The starting design is an antibody Fv that sits on a Psychrosphaera response regulator (possibly just one domain of it), mainly through its heavy-chain CDR3. The structures and binding effects here are plausible, but all are computed rather than measured.

Target: MKKIKILLVDDEEFNFEMLALSLGERFELCYVSSGQKALQKTIVNKPDILLLDVCMPGIDGYDTCRLLKNTPETSQIPVIMLSGLEAETDKKEGFAAGCDDYVTKPFDMTELIEKIERYTVKKK

Starting Fv: VH: QVQLVQSGAEVKKPGSSVKVSCKASGGRFDLPLLSWVRQAPGQGLEWMGRIVVSNGNPNYAQKFQGRVTITADKSTSTAYMELSSLRSEDTAVYYCARITVTMVGKRSHADMRVWGQGTAVTVSS VL: DIQMTQSPSSLSASVGDRVTITCRASQSISNRLSWYQQKPGKAPKLLIYAASTLQSGVPSRFSGSGSGTDFTLTITSLQPEDFATYYCQQLNLSTATFGQGTKVEIK

This is the structural model for those sequences.
Amino acid sequence: MKKIKILLVDDEEFNFEMLALSLGERFELCYVSSGQKALQKTIVNKPDILLLDVCMPGIDGYDTCRLLKNTPETSQIPVIMLSGLEAETDKKEGFAAGCDDYVTKPFDMTELIEKIERYTVKKK
Amino acid sequence: QVQLVQSGAEVKKPGSSVKVSCKASGGRFDLPLLSWVRQAPGQGLEWMGRIVVSNGNPNYAQKFQGRVTITADKSTSTAYMELSSLRSEDTAVYYCARITVTMVGKRSHADMRVWGQGTAVTVSS
Amino acid sequence: DIQMTQSPSSLSASVGDRVTITCRASQSISNRLSWYQQKPGKAPKLLIYAASTLQSGVPSRFSGSGSGTDFTLTITSLQPEDFATYYCQQLNLSTATFGQGTKVEIK
């Protein structure tokens, strides 16, 4: 069975390890630790969806999302932004950068999985 | 939303084994980190181990290594804890709990958010 | 294994009192600390996770603080339904450990 491929872009490697442990067999989780590496990894890995942390050193999640959405090879891949920033202006900045969804921390894996499925599994 | 329903109370003799079941319903079983915790009468909570249900990989507390076996059956959404070589000190209520992973700020956190109702196990001669 | 030591083991308090319970880890656990409430005959209930984040539906009179090895649960105005036993817990990818519990009794 083909697994749903997720690419996590997050500078905290512990988050990748915890997500990998908590995801079920339906998912394959891949990882890069920076926005600078996200475009090339996305082209090579061809994930079904990206999870993109907003607050990262170097290029942040907003700039990373803009890069992905402005690159023809990657522009069609759904991007969910993950953020501790709850203000409407921060959310609007995420959507202006081209993200498909914006999830505020804290959230649990049930919430995240429901979001992922919305963008990767066809509805009847 | 997920609910954990455990098997009924048991009375056992010293030296025997007990196997307690924990069935998940009303939610998603494809996200299961499941833990087992016991509580002797008048005592505190004692972690026994957990299992990654998707691949069947357990990890056990040192105290129970060699006596406890934690397994899961994905087809029935049921986890099991078996404790062997029972002693009177193993008299306790045994709980299963779902480990929930939450992203909080820059770090993930794990906690036991959903608990089964508990299974009383009495070990007496 | 990481040991969790709670203090006090028990306390008596009146409705309206400020109650403080402490928990010490034998080594740094960063903020990987949860607090649970348990009433007799019931399964534990999560109150606080990540040291200071309040679980949904938990009254705001409960708060948590601390990082590293020293953690505190505070109830700012004790209510009748708060008489219970409280446990701290660390959980990492490999293991979990509970404190021995703190019983809060009516004076």
């Amino acid at each position: 069975m083909k697994k749903i491929k997720i690419l996590l872009v997050d500078d905290e490697e512990f988050n990748f390890e915890m997500l990998a442990l908590s995801l079920g067999e339906r998912f394959e989780l891949c990882y890069v630790s920076s926005g600078q590496k996200a475009l090339q990894k996305t082209i090579v890995n061809k994930p079904d969806i990206l999870l993109l942390d907003v607050c990262m050193p170097g290029i942040d999640g907003y700039d990373t999302c803009r890069l992905l959405k402005n690159t023809p090879e990657t522009s069609q891949i759904p991007v969910i932004m993950l953020s501790g920033l709850e203000a409407e202006t921060d959310k609007k900045e995420g959507f202006a950068a081209g993200c498909d969804d914006y999830v505020t921390k804290p959230f649990d894996m049930t919430e995240l999985i429901e979001k992922i499925e919305r963008y990767t599994v066809k509805k009847k | 939303q997920v609910q954990l329903v455990q098997s009924g109370a048991e009375v056992k003799k010293p030296g025997s084994s007990v196997k307690v079941s924990c069935k998940a319903s009303g939610g998603r079983f494809d996200l299961p980190l499941l833990s087992w915790v016991r509580q002797a009468p008048g005592q505190g909570l004692e972690w026994m181990g957990r299992i990654v249900v998707s691949n069947g990989n357990p990890n056990y507390a040192q105290k129970f290594q060699g006596r406890v076996t934690i397994t899961a059956d994905k087809s029935t959404s049921t986890a099991y804890m078996e404790l062997s070589s029972l002693r009177s000190e193993d008299t306790a209520v045994y709980y299963c709990a779902r480990i929930t992973v939450t992203m909080v700020g820059k770090r993930s956190h794990a906690d036991m958010r959903v608990w089964g109702q508990g299974t009383a196990v009495t070990v007496s001669s | 294994d990481i040991q969790m030591t709670q203090s006090p083991s028990s306390l008596s308090a009146s409705v309206g009192d400020r109650v403080t319970i402490t928990c010490r880890a034998s080594q740094s656990i960063s903020n990987r600390l949860s607090w649970y409430q348990q009433k007799p005959g019931k399964a534990p209930k999560l109150l606080i996770y990540a040291a200071s984040t309040l679980q949904s539906g938990v009254p705001s009179r409960f708060s948590g603080s601390g990082s590293g090895t020293d953690f505190t649960l505070t109830i700012t105005s004790l209510q009748p339904e708060d008489f219970a036993t409280y446990y701290c817990q660390q959980l990492n990818l490999s293991t979990a450990t509970f404190g021995q519990g703190t019983k809060v009794e009516i004076k």

Binder residues are marked HC (heavy chain) or LC (light chain), and unprefixed residues are the target's. Numbering is sequential along each chain, not Kabat or IMGT.

HC T100 through HC G105 follow the target stretch from K105 to M109, with HC V101 and HC M103 pairing backbone to backbone with M109 and F107. HC K106 forms salt bridges with D11 and D53, and HC S108 hydrogen bonds to N15. Outside CDR-H3, HC R28, HC D30 and HC K74 form salt bridges with E117, R26 and E25 respectively, while LC L93 rests on the helix carrying F14, M18 and L21. Each design is made from, and compared with, the best so far, called the template.

The first mutation is HC T102->Y, replacing a threonine that lies against P106, F107 and D108. Predicted binding is weaker. The tyrosine cannot be placed reliably, so a poor fit of its ring against this loop is only a guess.

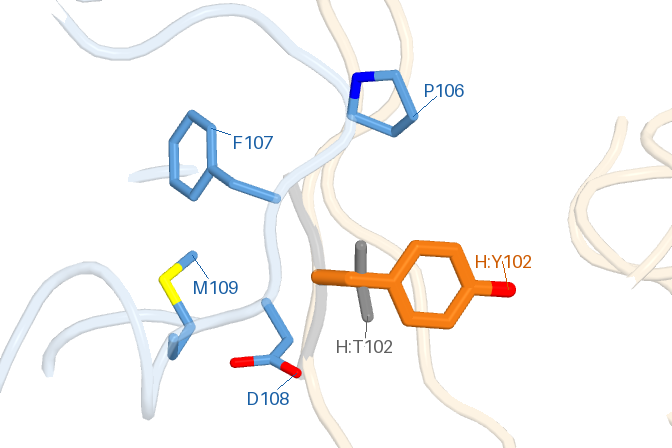
HC T102->Y beside target P106 to M109, with the old side chain gray, the new one orange and target residues blue. Throughout, dashed lines are the polar contacts of just the one model drawn; the discussion ignores those that don't recur across predictions.

HC T102->W puts tryptophan at the same contact with P106, F107 and D108. This also weakens predicted binding. Tryptophan keeps those neighbors, but the salt bridges from HC D30 to R26 and HC R113 to D108 disappear, as does HC V101's contact with S22. Accommodating the ring probably shifts the surrounding interface.

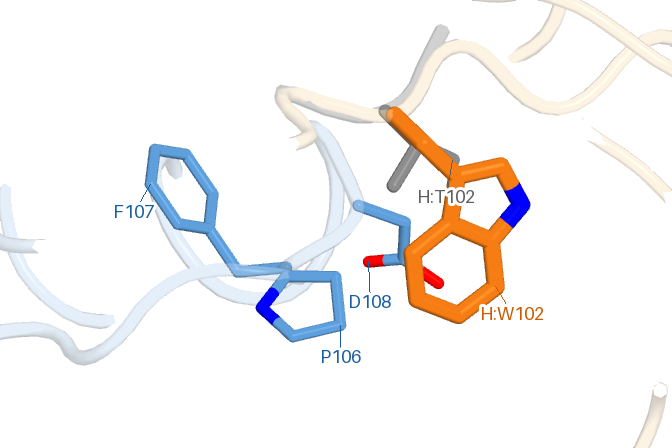
HC T102->W with target P106, F107 and D108.

LC R32->E reverses the charge of a CDR-L1 residue that only grazes F14. Predicted binding is stronger, and this becomes the template. The glutamate also just grazes F14, but HC R107 now packs against E12, while HC V101 loses S22. The benefit may be indirect, with the new charge helping the basic CDR-H3 settle.

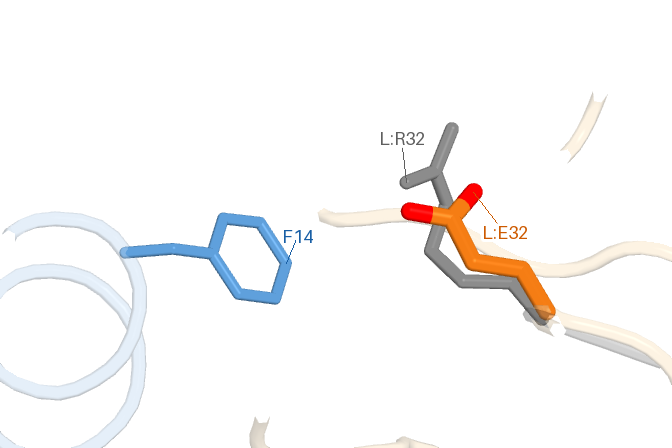
LC R32->E near target F14.

LC L93->P replaces a CDR-L3 leucine that, in this template, covers M18 and L21. Predicted binding is about the same, so leucine stays. Proline keeps both and adds F14, but CDR-H3 loses packing against D108, L82 and E12, so the changes may cancel.

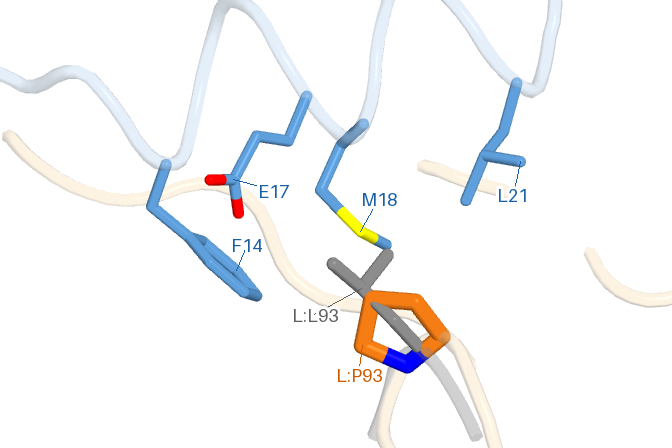
LC L93->P with target F14, E17, M18 and L21.

HC S108->N alters a serine that touches M18 and hydrogen bonds to N15 through both backbone and side chain. The result is much weaker predicted binding. Asparagine retains the backbone bond and M18 contact, but its side chain merely rests against N15, and HC M103 loses its N15 contact. The short hydroxyl likely has a bonding geometry that the longer amide cannot reproduce.

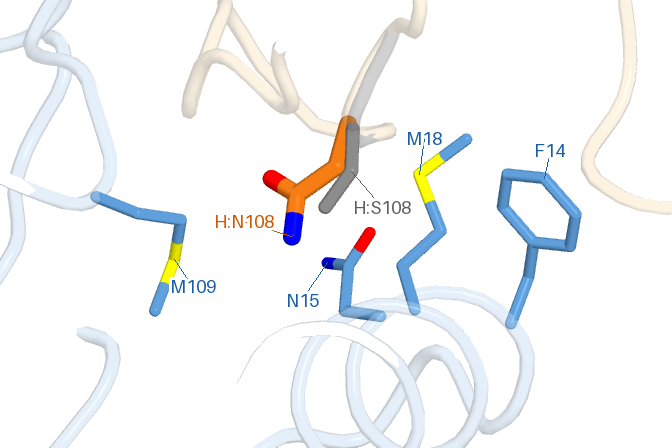
HC S108->N among target F14, N15, M18 and M109.

LC L93->I swaps the leucine over M18 and L21 for its beta-branched isomer. Predicted binding hardly moves, and the template stands. Isoleucine covers the same residues, suggesting that this hydrophobic patch is not fussy about shape.

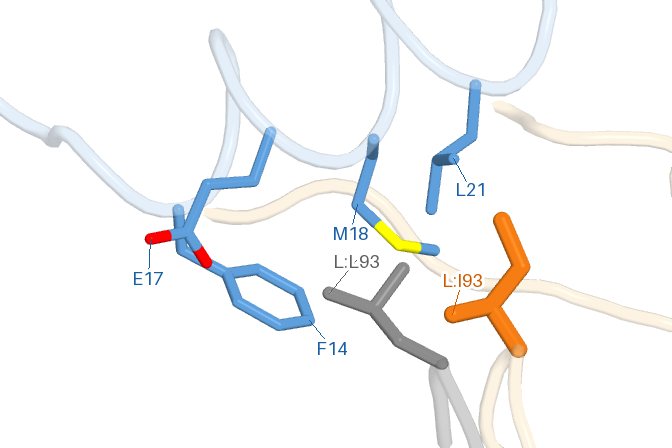
LC L93->I facing target F14, E17, M18 and L21.

LC L93->V shortens that same side chain on M18 and L21. There is no appreciable change in predicted binding, so it is not kept. Valine apparently still reaches far enough, since it touches both. Added packing of HC S54 on G24 and HC T102 on P106 brings no evident benefit.

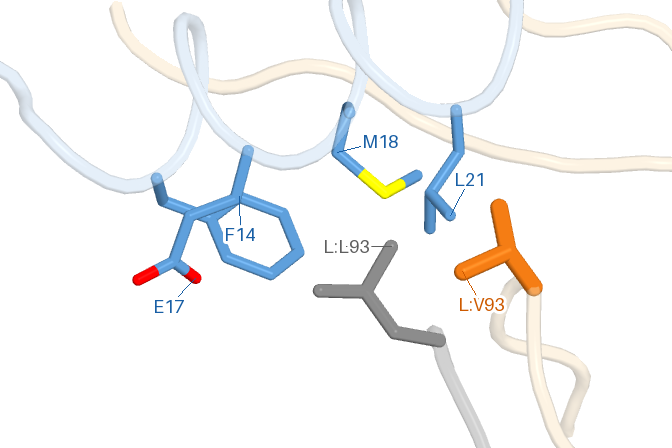
LC L93->V beside target F14, E17, M18 and L21.

In CDR-H2, HC S54->G removes a side chain that only brushes L23, G24 and E25. With predicted binding essentially level, serine remains. Glycine has just a faint contact with E25, and there was probably little to lose here.

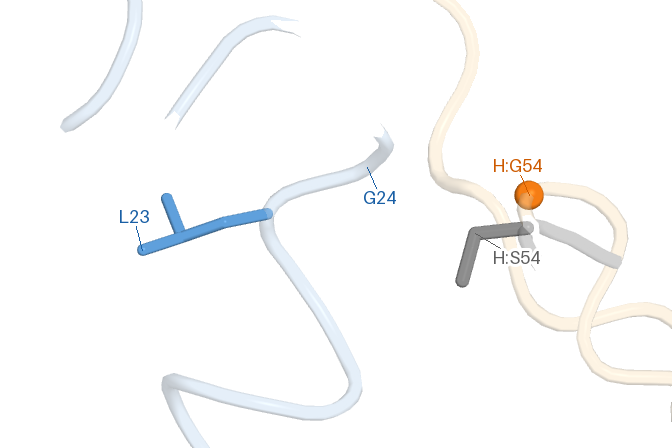
HC S54->G near target L23 and G24.

The next design combines HC G105->H and HC R107->K. The glycine's backbone hydrogen bonds to K105, while the arginine lies against E12 and F14 and forms a salt bridge with E12. Together they give weaker predicted binding. Histidine preserves the backbone bond, but lysine holds only F14. Losing E12 is a plausible cause, though the cost of replacing glycine cannot be separated from it.

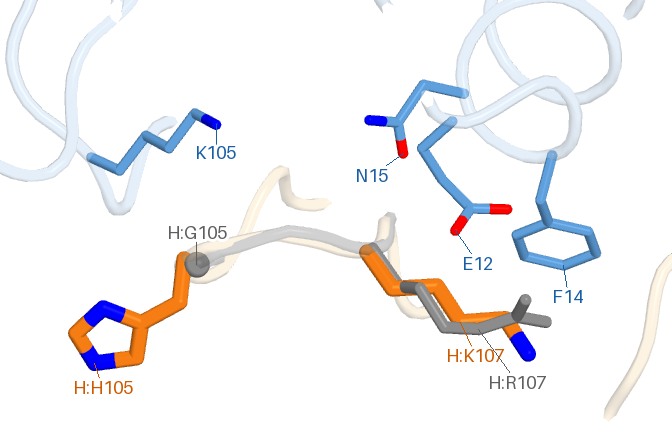
HC G105->H and HC R107->K with target E12, F14, N15 and K105.

HC M112->E and LC L91->F change CDR3 residues that have no persistent contact with the target. Predicted binding comes out stronger, and both join LC E32 in the template. Neither new residue makes steady contact either, but HC R28 is no longer close to the like-charged R26. Reduced repulsion or better loop support might contribute, although neither mutation can be credited alone.

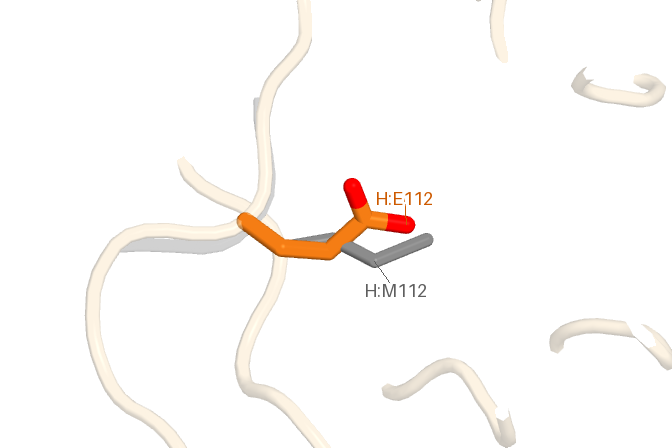
HC M112->E, with no target residue close enough to draw.

HC T102->L replaces the threonine, now resting on P106 and F107, with a larger aliphatic residue. The design is predicted to bind more weakly. Leucine touches F107 and D108 but gives up P106, suggesting that extra hydrophobicity does not substitute for a compact fit.

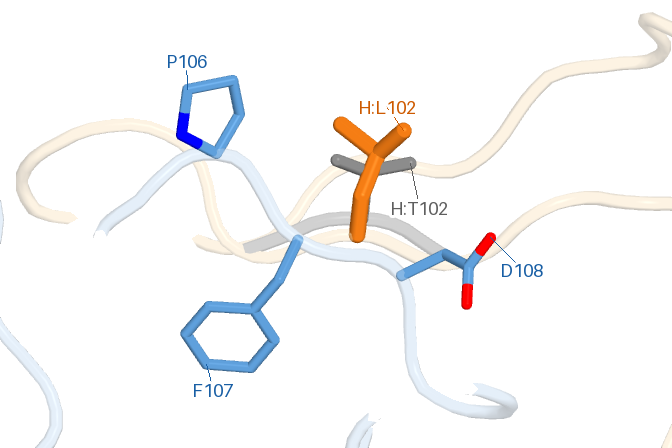
HC T102->L against target P106, F107 and D108.

HC M103->V and LC L93->A shrink the methionine packed against F107 and M109 and the leucine on M18 and L21. Predicted binding weakens. Valine keeps the backbone bond to F107 and touches K105 and F107, but loses M109, while alanine scarcely reaches the helix. Elsewhere HC L31 gains I113, and HC R28 approaches R26 again. Lost hydrophobic contact at either mutated site, or both, could be responsible.

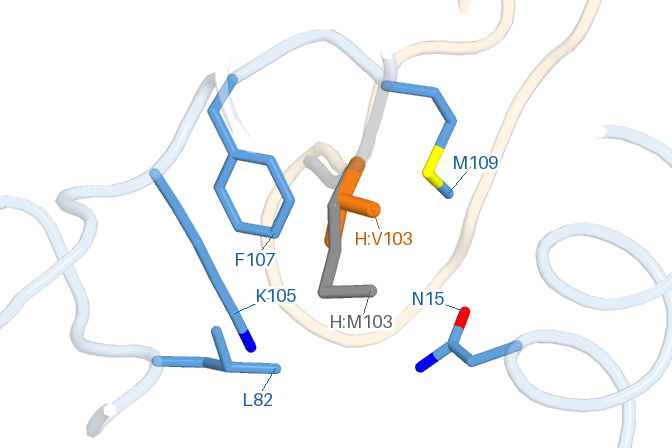
HC M103->V among target N15, L82, K105, F107 and M109.

HC T102->Y comes up again on the current template, where threonine contacts P106 and F107. Once more, predicted binding is weaker. Tyrosine packs only against D108, and HC R98 loses its hydrogen bond to T110. Excess bulk would fit the tyrosine, tryptophan and leucine results alike.

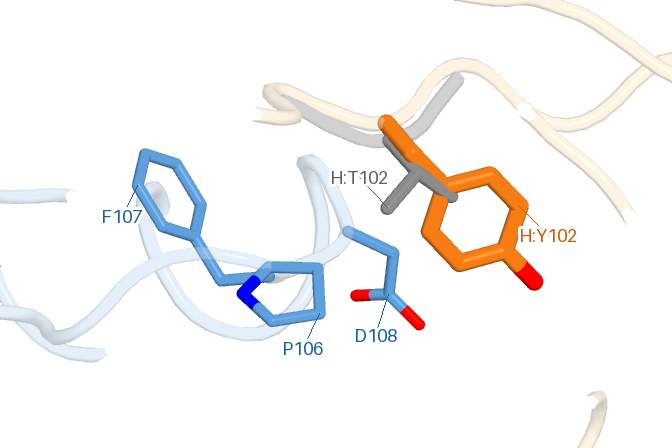
HC T102->Y alongside target P106, F107 and D108.

HC R98->N replaces the arginine that makes that bond to T110. Predicted binding is roughly unchanged, and arginine is retained. Asparagine has no lasting target contact, so the bond seems to contribute little.

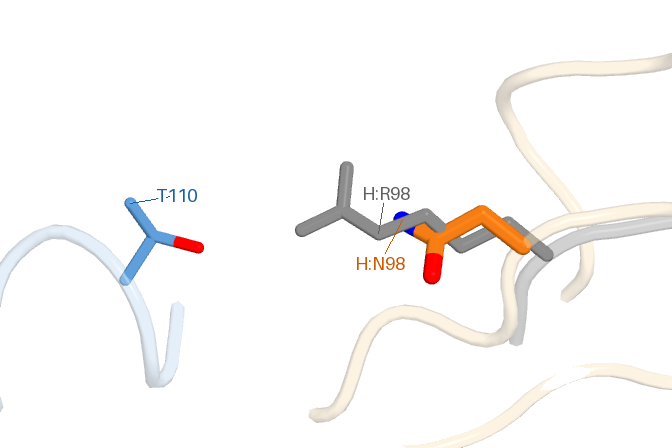
HC R98->N near target T110.

HC A110->M lengthens a CDR-H3 alanine that just skims M18. Stronger predicted binding follows, and the mutation enters the template. Methionine packs against M18, probably using its flexible, nonpolar chain to fill space that alanine left open. This apparently outweighs LC L93 losing L21 and HC R28 moving back toward R26.

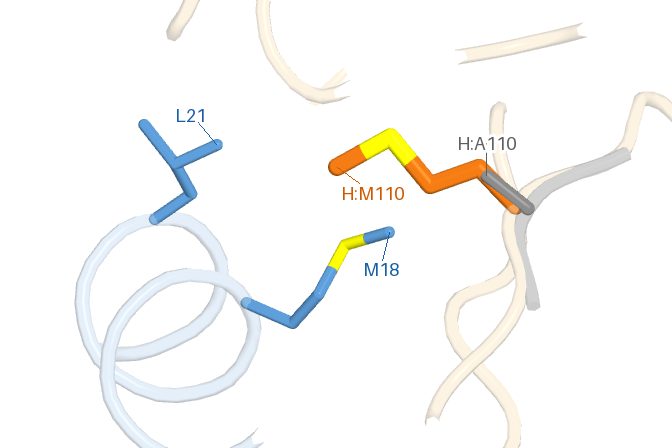
HC A110->M with target M18 and L21.

LC N92->T changes a CDR-L3 asparagine without a stable target contact. It leaves predicted binding about where it was and is not carried forward. Threonine does not engage the target either, and although LC L93 regains L21, that seems to matter little.

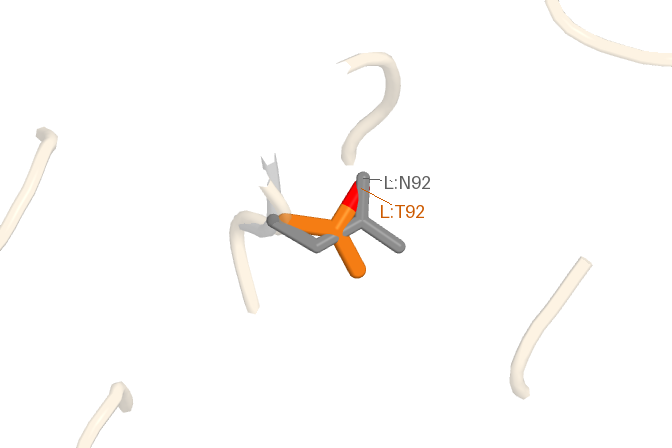
LC N92->T, with no target residue near enough to show.

HC G105->I puts a branched side chain on the glycine whose backbone bonds to K105. Predicted binding is far weaker. No dependable placement emerges for isoleucine, so contacts cannot explain the drop. The loop may need glycine's small size or backbone freedom, which would also fit the earlier histidine-containing design.

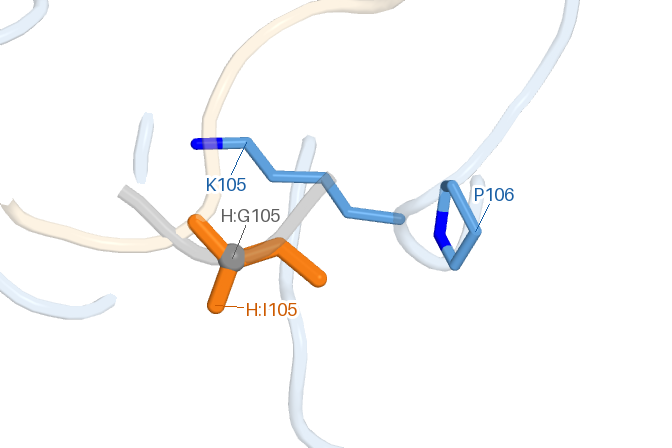
HC G105->I beside target K105 and P106.

The best design overall carries LC R32->E, LC L91->F, HC A110->M and HC M112->E. Its predicted binding is much stronger than the starting design's, and its interface is modelled with confidence.

Final Fv: VH: QVQLVQSGAEVKKPGSSVKVSCKASGGRFDLPLLSWVRQAPGQGLEWMGRIVVSNGNPNYAQKFQGRVTITADKSTSTAYMELSSLRSEDTAVYYCARITVTMVGKRSHMDERVWGQGTAVTVSS VL: DIQMTQSPSSLSASVGDRVTITCRASQSISNELSWYQQKPGKAPKLLIYAASTLQSGVPSRFSGSGSGTDFTLTITSLQPEDFATYYCQQFNLSTATFGQGTKVEIK

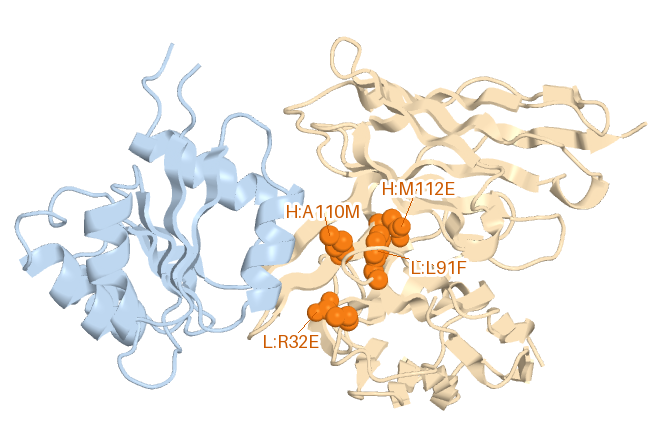
The whole final complex, with the target pale blue, the binder pale orange and side chains that differ from the start as orange spheres.

For this target, the predictions favor a CDR-H3 that follows the K105 to M109 stretch closely. That means backbone pairing and hydrophobic packing from HC V101 and HC M103, a compact threonine at HC 102 and glycine at HC 105. They also favor serine at HC 108 for N15, and a longer nonpolar residue such as methionine at HC 110 for M18. Basic residues meet the acidic patch, with HC K106 at D11 and D53 and HC R107 at E12, although the lysine is never mutated and the arginine never alone.

Around that core, the predictions prefer glutamate over arginine at LC 32, which packs against F14 in the final model, and the combination of HC E112 with LC F91. LC 93 accepts leucine, isoleucine, valine or proline over the hydrophobic helix face, and HC 54, HC 98 and LC 92 tolerate the substitutions tried. The models argue against adding bulk at HC 102 or HC 105, trading the HC 108 hydroxyl for an amide, or trimming HC 103 and LC 93 together.